Scientist: What is the target, and what do we start from?

Colleague: It is the competence protein ComFB from Bacillales, possibly just one domain of it. Competence is the ability of bacteria to take up DNA from outside. The binder is a nanobody, and both chains are numbered sequentially as shown.

Target sequence: MEREYTNVMEEIVVTWVQVLMSGMEYQTFCSCGKCKNDIITLSLNNLPNYYVTTEEGRKRIFGNLNTEENRKWINKRIINAIHVVGQYPKH

Starting nanobody: EVQLVESGGGLVQAGGSLRLFCAASGFTLSRSTMAWLRQAPGKRREWVALIFRYGYTYYADSVKDRFTISRDNAKNTVSLQMNSLKPEDTAIYFCARIGPNGDDLWGQGTQVTVSS

The two are predicted to dock like this:
Amino acid sequence: MEREYTNVMEEIVVTWVQVLMSGMEYQTFCSCGKCKNDIITLSLNNLPNYYVTTEEGRKRIFGNLNTEENRKWINKRIINAIHVVGQYPKH
Amino acid sequence: EVQLVESGGGLVQAGGSLRLFCAASGFTLSRSTMAWLRQAPGKRREWVALIFRYGYTYYADSVKDRFTISRDNAKNTVSLQMNSLKPEDTAIYFCARIGPNGDDLWGQGTQVTVSS
Repeated sequence: MEREYTNVMEEIVVTWVQVLMSGMEYQTFCSCGKCKNDIITLSLNNLPNYYVTTEEGRKRIFGNLNTEENRKWINKRIINAIHVVGQYPKH
Repeated sequence: EVQLVESGGGLVQAGGSLRLFCAASGFTLSRSTMAWLRQAPGKRREWVALIFRYGYTYYADSVKDRFTISRDNAKNTVSLQMNSLKPEDTAIYFCARIGPNGDDLWGQGTQVTVSS
């Protein structure tokens, strides 16, 4: 029985925040749980939502968002959020 | 209990090739986002390759066109084919499952040493 909906953009953003924060370029920024949550939240508030209720819908939307063009577009907003939170940590 | 176990590391000459393996137990790899990361002595960990659910892959610029991440659903493993290895590729290589709630799962790592 299917009783939930999920935002595909959230899964993508959480993944890239974890990956990018592990990269050499951003290793000097705070990576505590609070700072990561602030980065994720700021990123999601500046990106479109894609809610789905089925696995078929999730796969289709996920594939559409995980192109190189969309990756660059999404990552640019995540990187901006990393810099904003990194300059003004609230922890 | 869920686990990730890396293998296939070793000593290799510059210009050589090596294939790393990551075996998962307790969960199905095909439904997970998996990554390879590495940590050189005295440096912070850096990502190397990523394979999303549904098979989409991405690579760090430093390894693009030399490394290939792939998944074997029958064996429940992820592998990293590393070609044209350089001394700067020397590191402990970690396999990771990236969790949707920040509950990442890590292996213990396997050493790769590239001699000049």

Scientist: Where does the nanobody sit?

Colleague: Mostly on target helices. Target Thr15, Trp16, Gln18, Val19 and Phe62 offer packing surface, ringed by charged residues such as Glu11, Glu55, Arg58, Lys59 and Arg71. The binder's CDR2 covers much of this, while Ile98 in CDR3 packs on Thr15 and Gln18. The structures are computed, and every effect we discuss is a model's estimate of the interface, with no experiment behind it.

Scientist: The first design puts glycine in place of Arg53 and tryptophan in place of Tyr54, both in CDR2. Arg53 forms a salt bridge with target Glu11 but lies close to Arg58, a like charge. Tyr54 hydrogen-bonds to Glu55 and packs on Lys59 and Phe62. Does this pair cost us anything in binding to the target?

Colleague: Yes, a large loss is predicted, so the reference stays as it was. The model gives no trustworthy placement for the new residues. One likely factor is that glycine has no side chain to offer the charged residues around position 53.

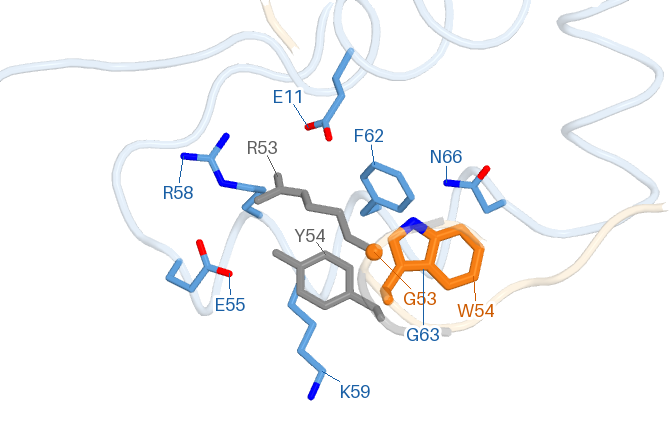
Close-up of glycine in place of Arg53 and tryptophan in place of Tyr54, laid onto the earlier pose, with old side chains gray, new ones orange and target residues, including Glu11, Glu55 and Phe62, blue. Here and below, any dashes link polar atoms that lie close in one sampled model; the text goes by what most predictions agree on, which may be fewer bonds.

Scientist: Next, phenylalanine in place of Tyr58 in CDR2, with leucine in place of Ile98 in CDR3. Tyr58 packs on target Trp16 and Arg71, and Ile98 on Thr15 and Gln18. Is the variant predicted to strengthen or weaken binding?

Colleague: Predicted to weaken it, plainly, so neither mutation is kept. The new contacts can't be read with confidence. Both swaps are conservative, and the known contacts don't explain the drop.

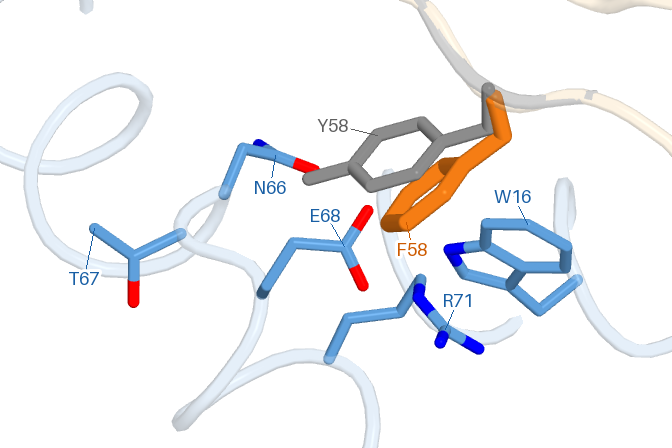
Close-up of phenylalanine in place of Tyr58, laid onto the earlier pose, with target Trp16, Asn66 and Arg71 among the residues drawn.

Scientist: Now three CDR2 mutations: leucine in place of Phe52, glutamine in place of Tyr54 and asparagine in place of Tyr58. Phe52 packs on target Thr15 and Phe62. Tyr54 and Tyr58 have the contacts already described. Could this trio cost the binder some of its grip?

Colleague: Yes, the predicted grip loosens severely, and the reference is unchanged. Again there is no reliable view of the new side chains. Losing the aromatic ring at position 52 may be part of it, though three changes came together.

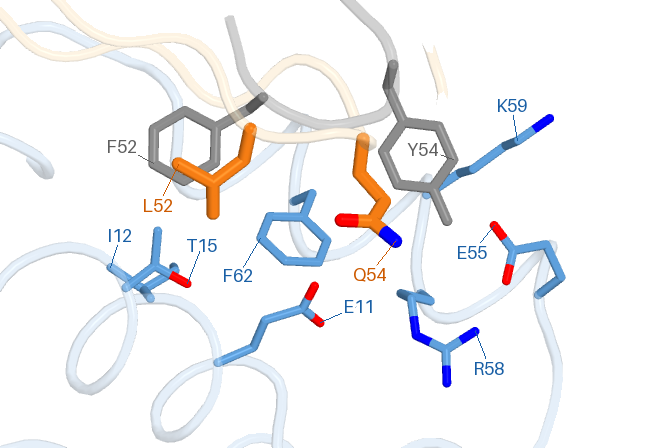
Close-up of leucine in place of Phe52 and glutamine in place of Tyr54, with target Thr15, Glu55, Lys59 and Phe62 among the residues drawn.

Scientist: Another CDR2 pair: isoleucine in place of Tyr56 and lysine in place of Tyr58. Tyr56 packs on target Phe62, Gly63 and Asn66, and Tyr58 on Trp16 and Arg71. Which direction does the affinity move?

Colleague: Downward, and far, by prediction; the pair is dropped. The modelled placement is too uncertain to list contacts. Lysine would bring a positive charge towards target Arg71, which probably doesn't help.

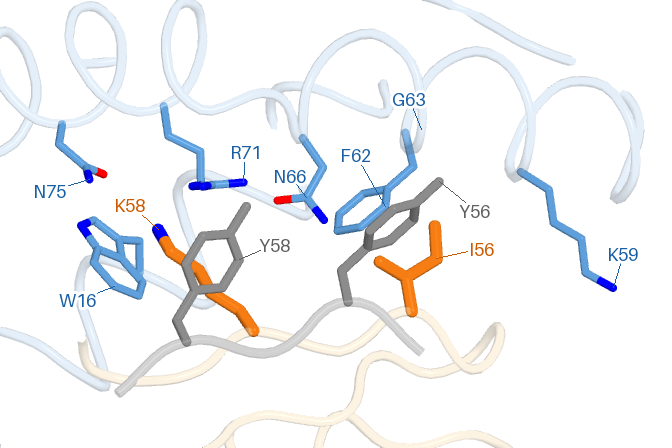
Close-up of isoleucine in place of Tyr56 and lysine in place of Tyr58, with target Phe62, Asn66 and Arg71 among the residues drawn.

Scientist: Turning to CDR3, we have leucine in place of Gly102 and isoleucine in place of Asp104. Both old residues make only marginal contact with target Gln18. Should this variant be considered a downgrade from the reference?

Colleague: No, a predicted upgrade, and a plain one. Both mutations are carried forward. Leu102 now packs on target Gln18, Lys36 and Ile40, and Ile104 packs on Gln18. Ile98 also picks up Val19. The likely reason is the added nonpolar surface where there was little contact before.

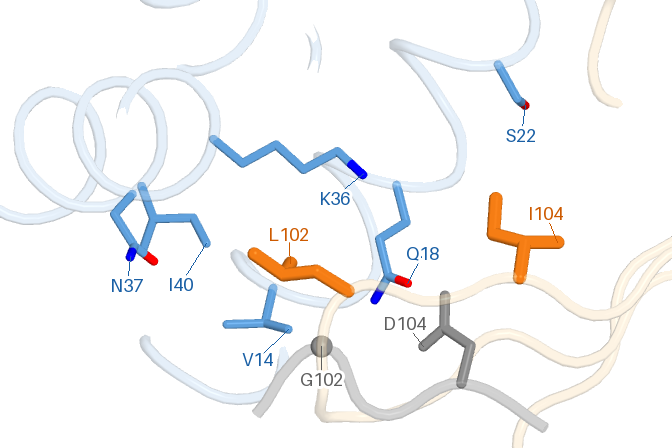
Close-up of leucine in place of Gly102 and isoleucine in place of Asp104, with target Gln18, Lys36 and Ile40 among the residues drawn.

Scientist: On that new reference, tyrosine replaces Arg53 and asparagine replaces Tyr58. Arg53 still has its salt bridge to target Glu11 and its like charge near Arg58. Tyr58 now packs on Trp16, Asn66 and Arg71, and hydrogen-bonds to Asn66 and the backbone of Leu65. Does the pair cost us anything in binding?

Colleague: No, it is predicted to gain binding, again plainly, and both mutations stay. Tyr53 hydrogen-bonds to target Glu55. Asn58 keeps its packing on Trp16 and Arg71 and its bond to Asn66, but loses the one to Leu65. Tyrosine at 53 may suit the site because it can hydrogen-bond without adding a positive charge near Arg58. The two effects can't be separated.

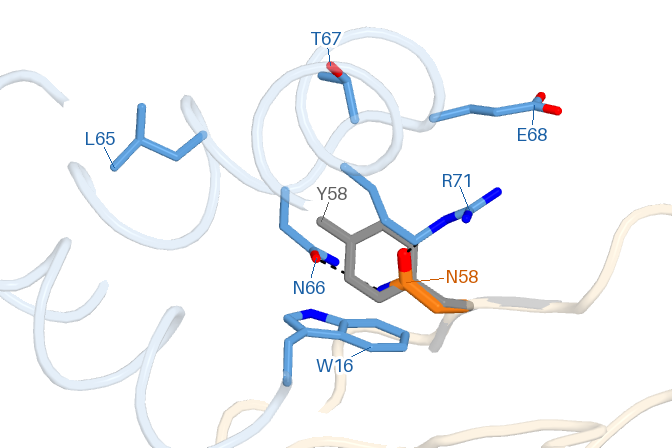
Close-up of asparagine in place of Tyr58, with target Trp16, Leu65, Asn66 and Arg71 among the residues drawn.

Scientist: The next design returns tyrosine in place of Asn58, and adds leucine in place of Ile98 and phenylalanine in place of Asp103. Ile98 packs on target Thr15, Gln18 and Val19, and the backbone of Asp103 hydrogen-bonds to Gln18. Is binding predicted to strengthen or weaken?

Colleague: Predicted to weaken it greatly, so the reference keeps Asn58, Ile98 and Asp103. Tyr58 packs well on Trp16, Asn66 and Arg71, but Leu98 has only slight contact and Phe103 lacks the backbone bond. The weaker hold of CDR3 around Gln18 is the likelier problem.

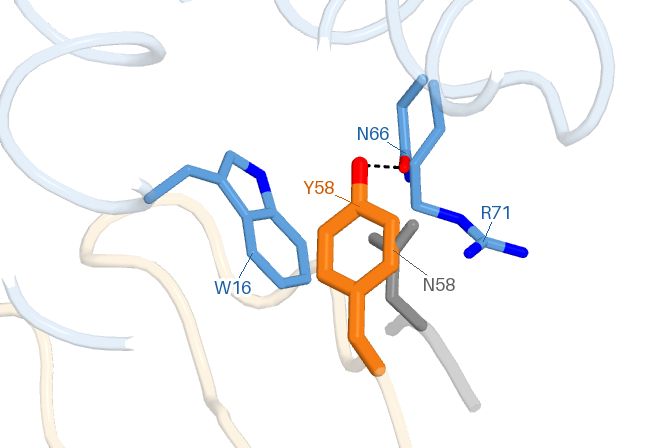
Close-up of tyrosine in place of Asn58, with target Trp16, Asn66 and Arg71 drawn.

Scientist: Here glutamine replaces Phe52 and methionine replaces Leu102. Phe52 packs on target Thr15, Phe62 and Asn66, and Leu102 on Gln18, Lys36 and Ile40. Could that cost the binder some of its grip?

Colleague: Yes, a great deal of it, the model predicts, and neither mutation is adopted. The new contacts remain unresolved. Polar glutamine is probably a poor stand-in for a ring packed on Phe62; methionine's share is unknown.

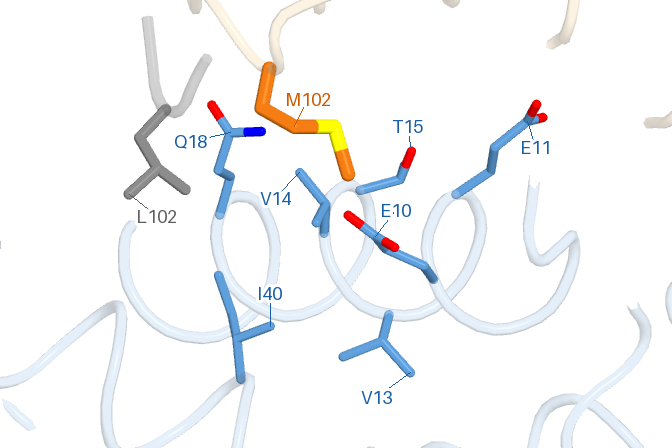
Close-up of methionine in place of Leu102, laid onto the earlier pose, with target Val14, Gln18 and Ile40 among the residues drawn.

Scientist: Then arginine in place of Asn58, with histidine in place of Ile104. Asn58 packs on target Trp16 and Arg71 and hydrogen-bonds to Asn66, while Ile104 packs on Gln18. Which way does the affinity move?

Colleague: Sharply downward, by prediction, and the reference stands. No dependable arrangement emerges for either new residue. As with lysine earlier, a positive charge at 58 would probably be unwelcome near target Arg71.

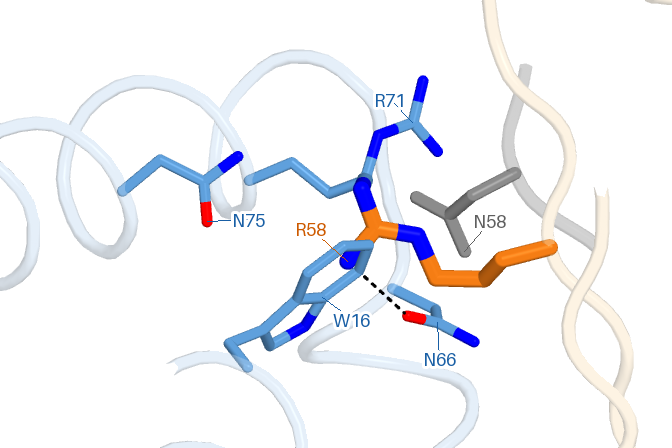
Close-up of arginine in place of Asn58, with target Trp16, Asn66, Arg71 and Asn75 drawn.

Scientist: Back in CDR3, leucine replaces Ile98 and phenylalanine replaces Gly99. Ile98 packs on target Thr15, Gln18 and Val19, and Gly99 gives a backbone hydrogen bond to Gln18. Is this variant a downgrade?

Colleague: Yes, a steep one in the predictions, so both mutations are discarded. Leu98 touches its old neighbours only weakly, and Phe99 loses the backbone bond. A bulky side chain where glycine had none probably disturbs the loop.

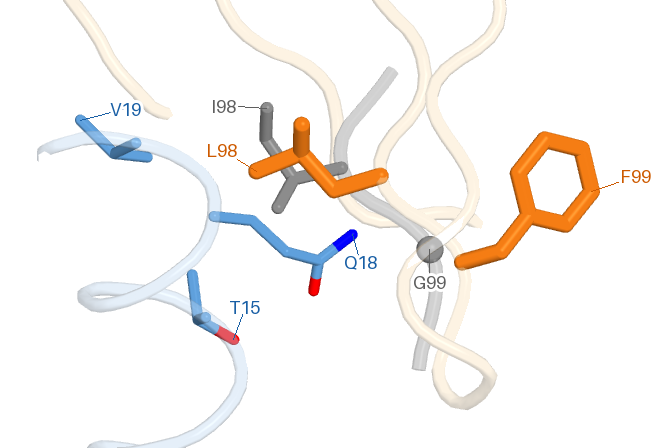
Close-up of leucine in place of Ile98 and phenylalanine in place of Gly99, with target Thr15, Gln18 and Val19 drawn.

Scientist: The next design has asparagine in place of Thr33 in CDR1, asparagine in place of Phe52, and tyrosine in place of Asp103. Thr33 has slight contact with target Thr15, Phe52 packs on Thr15, Phe62 and Asn66, and Asp103 makes its backbone bond to Gln18. Does this cost us binding?

Colleague: Yes, a heavy predicted loss, and nothing is carried forward. The whole pose shifts: Asn33 packs on target Val19, Asn52 hydrogen-bonds to the backbone of Ser22, and Tyr103 packs on Arg71. Small, polar Asn52 can't replace the phenylalanine's packing, which may contribute to the shift.

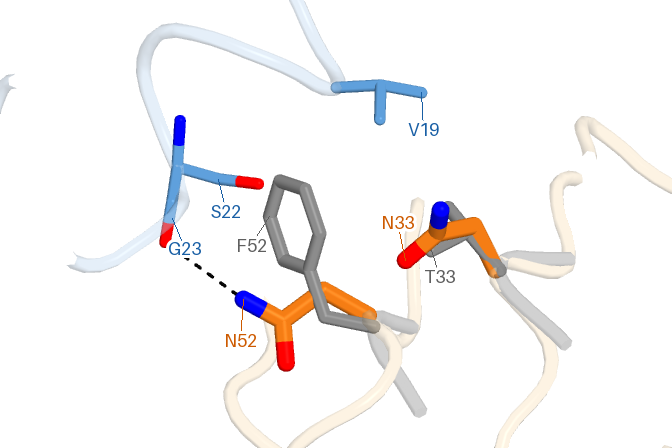
Close-up of asparagine in place of Thr33 and asparagine in place of Phe52, with the old binder laid onto the new pose and target Val19, Ser22 and Gly23 drawn.

Scientist: Now valine in place of Met34 in CDR1, tryptophan in place of Phe52, and arginine in place of Pro100 in CDR3. Met34 has no steady target contact, Phe52 packs as before, and Pro100 only grazes target Val14. Does predicted binding strengthen or weaken?

Colleague: Predicted to strengthen it, plainly, and all three mutations join the reference. Trp52 packs on target Ile12, Thr15, Trp16 and Phe62. Val34 still has no steady contact, and Arg100 lies near Arg58, a like charge. The larger aromatic surface at 52 is the likeliest source of the gain, though it was not tested alone.

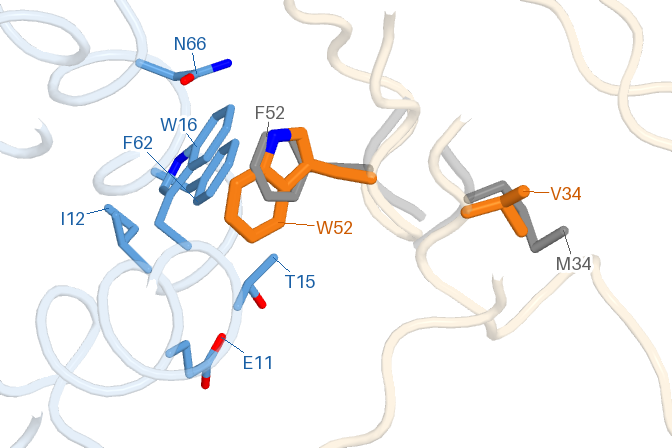
Close-up of valine in place of Met34 and tryptophan in place of Phe52, with target Ile12, Thr15, Trp16 and Phe62 among the residues drawn.

Scientist: Next, aspartate in place of Tyr54 and asparagine in place of Tyr56. Tyr54 now hydrogen-bonds to target Glu11 and Arg58 and packs on Arg58, Lys59 and Phe62. Tyr56 packs on Phe62 and Gly63. Could the binder lose some of its grip?

Colleague: No, the predicted grip stays about the same. With no gain, the reference keeps both tyrosines. Asp54 forms a salt bridge with target Arg58, and Asn56 still packs on Phe62. That salt bridge probably offsets some of the lost packing.

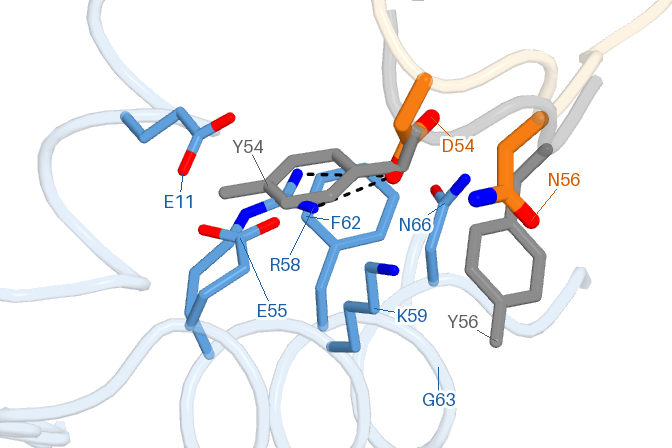
Close-up of aspartate in place of Tyr54 and asparagine in place of Tyr56, with target Glu11, Arg58, Lys59 and Phe62 among the residues drawn.

Scientist: In CDR3 again, tryptophan replaces Ile98 and glutamate replaces Asp103. Ile98 packs on target Thr15, Gln18 and Val19, and Asp103 holds Gln18 through its backbone. Which direction does the affinity move?

Colleague: Downward by a wide margin, in the model's estimate, and the reference is unchanged. Trp98 keeps Gln18 and Val19 but loses Thr15, and the backbone bonds from 99 and 103 to Gln18 both vanish. Tryptophan's bulk may push the loop out of place.

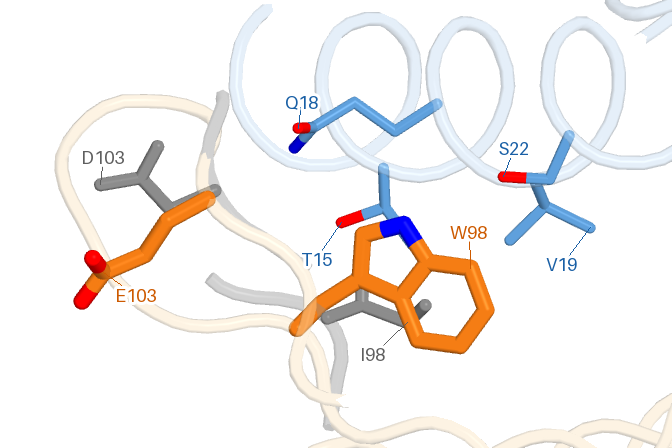
Close-up of tryptophan in place of Ile98 and glutamate in place of Asp103, with target Thr15, Gln18, Val19 and Ser22 drawn.

Scientist: This design combines isoleucine in place of Asn58, aspartate in place of Gly99 and tyrosine in place of Arg100. Asn58 packs on target Trp16 and Arg71 and bonds to Asn66, Gly99 has its backbone bond to Gln18, and Arg100 sits near Arg58. Is it a downgrade?

Colleague: Yes, a predicted downgrade, and a large one; none of the three is kept. Ile58 still packs on Trp16 and Arg71, Asp99 retains its backbone bond, and Tyr100 packs on Glu11 and Val14. However, Asp103 loses its bond to Gln18. Nonpolar Ile58 also can't hydrogen-bond to target Asn66, which may be part of the cost.

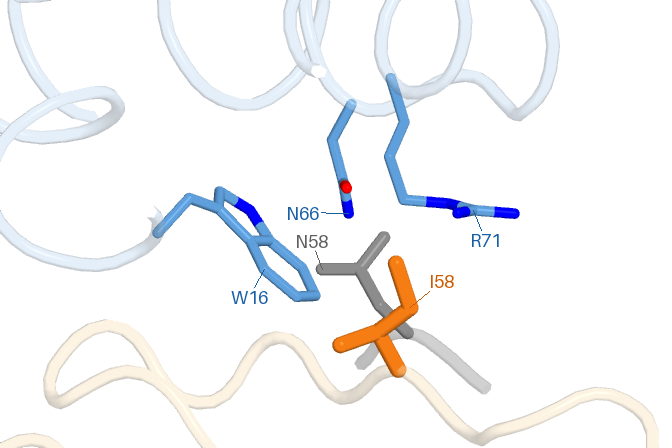
Close-up of isoleucine in place of Asn58, with target Trp16, Asn66 and Arg71 drawn.

Scientist: What about tryptophan in place of Leu50 in CDR2, with valine in place of Gly99? Leu50 packs on target Thr15 and Trp16, and Gly99 makes its usual backbone bond. Does this pair cost us anything?

Colleague: Yes, much of the predicted binding is lost, and the reference stays put. The model can't place the new residues convincingly. Tryptophan is far larger than leucine and may not fit at 50, but valine at 99 could be equally to blame.

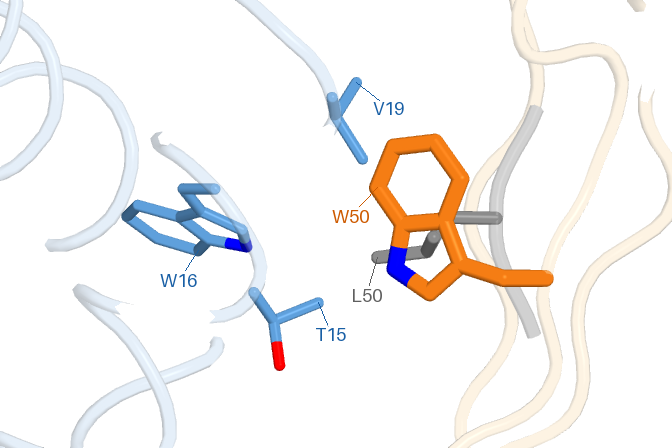
Close-up of tryptophan in place of Leu50, with target Thr15, Trp16 and Val19 drawn.

Scientist: And tyrosine in place of Leu50 with glutamate in place of Tyr54? Leu50 packs on target Thr15 and Trp16, and Tyr54 has its bonds to Glu11 and Arg58 and its packing on Arg58, Lys59 and Phe62. Is binding predicted to strengthen or weaken?

Colleague: Predicted to weaken it, and badly, so both mutations are rejected. Tyr50 keeps Trp16 but loses Thr15. Glu54 forms a salt bridge with target Lys59 but lies near Glu55, and that like charge probably hurts.

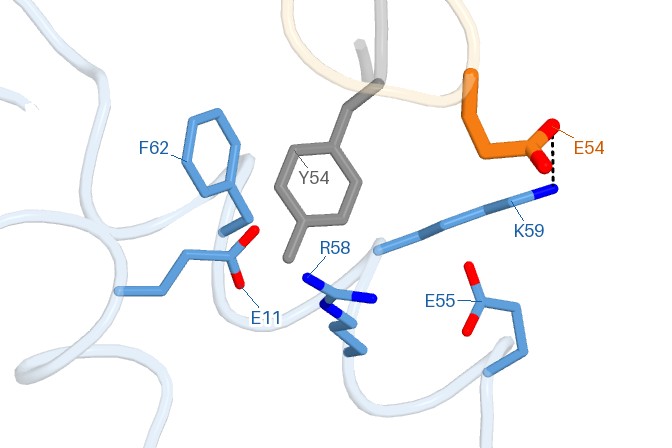
Close-up of glutamate in place of Tyr54, with target Glu11, Glu55, Arg58, Lys59 and Phe62 drawn.

Scientist: So which design is the overall best?

Colleague: The one that added Val34, Trp52 and Arg100, on top of Leu102, Ile104, Tyr53 and Asn58. Its predicted interface is confident and ranks far above the start.

Final nanobody: EVQLVESGGGLVQAGGSLRLFCAASGFTLSRSTVAWLRQAPGKRREWVALIWYYGYTNYADSVKDRFTISRDNAKNTVSLQMNSLKPEDTAIYFCARIGRNLDILWGQGTQVTVSS

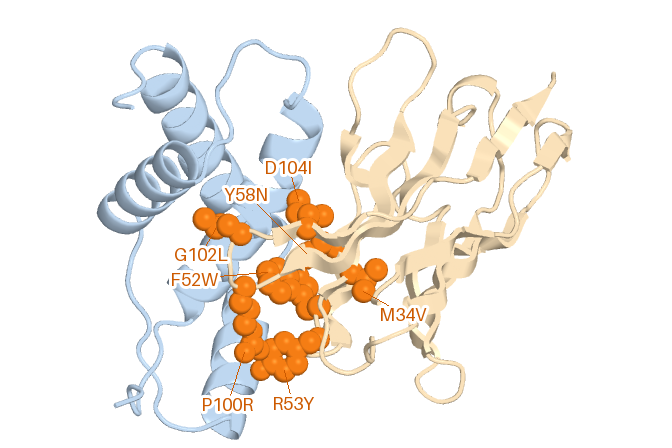
The whole final complex, with the target pale blue, the binder pale orange and the side chains that differ from the start shown as orange spheres.

Scientist: What does this target want from a binder?

Colleague: The predictions favor a broad aromatic at binder position 52, over target Thr15 and Phe62: tryptophan came with a gain, while leucine, glutamine and asparagine all came with losses. Leucine is the best choice seen at 50, where both larger aromatics fared badly. Tyrosine suits 53, beside target Glu55 and Arg58. At 54, tyrosine works and aspartate may be tolerated, but glutamate is a risk near Glu55.

Scientist: And position 58 and CDR3?

Colleague: At 58, asparagine serves well beside target Asn66 and Arg71. Lysine and arginine are best avoided there, and tyrosine remains unsettled because it was only restored alongside other changes. In CDR3, the predictions favor isoleucine at 98, glycine at 99 and aspartate at 103, which together hold target Gln18, with nonpolar leucine at 102 and isoleucine at 104 alongside. Every replacement tried at 98, 99 or 103 accompanied a loss, though always with another mutation, so the blame is shared. The gains at 34 and 100 are equally unproven, since those changes arrived with Trp52.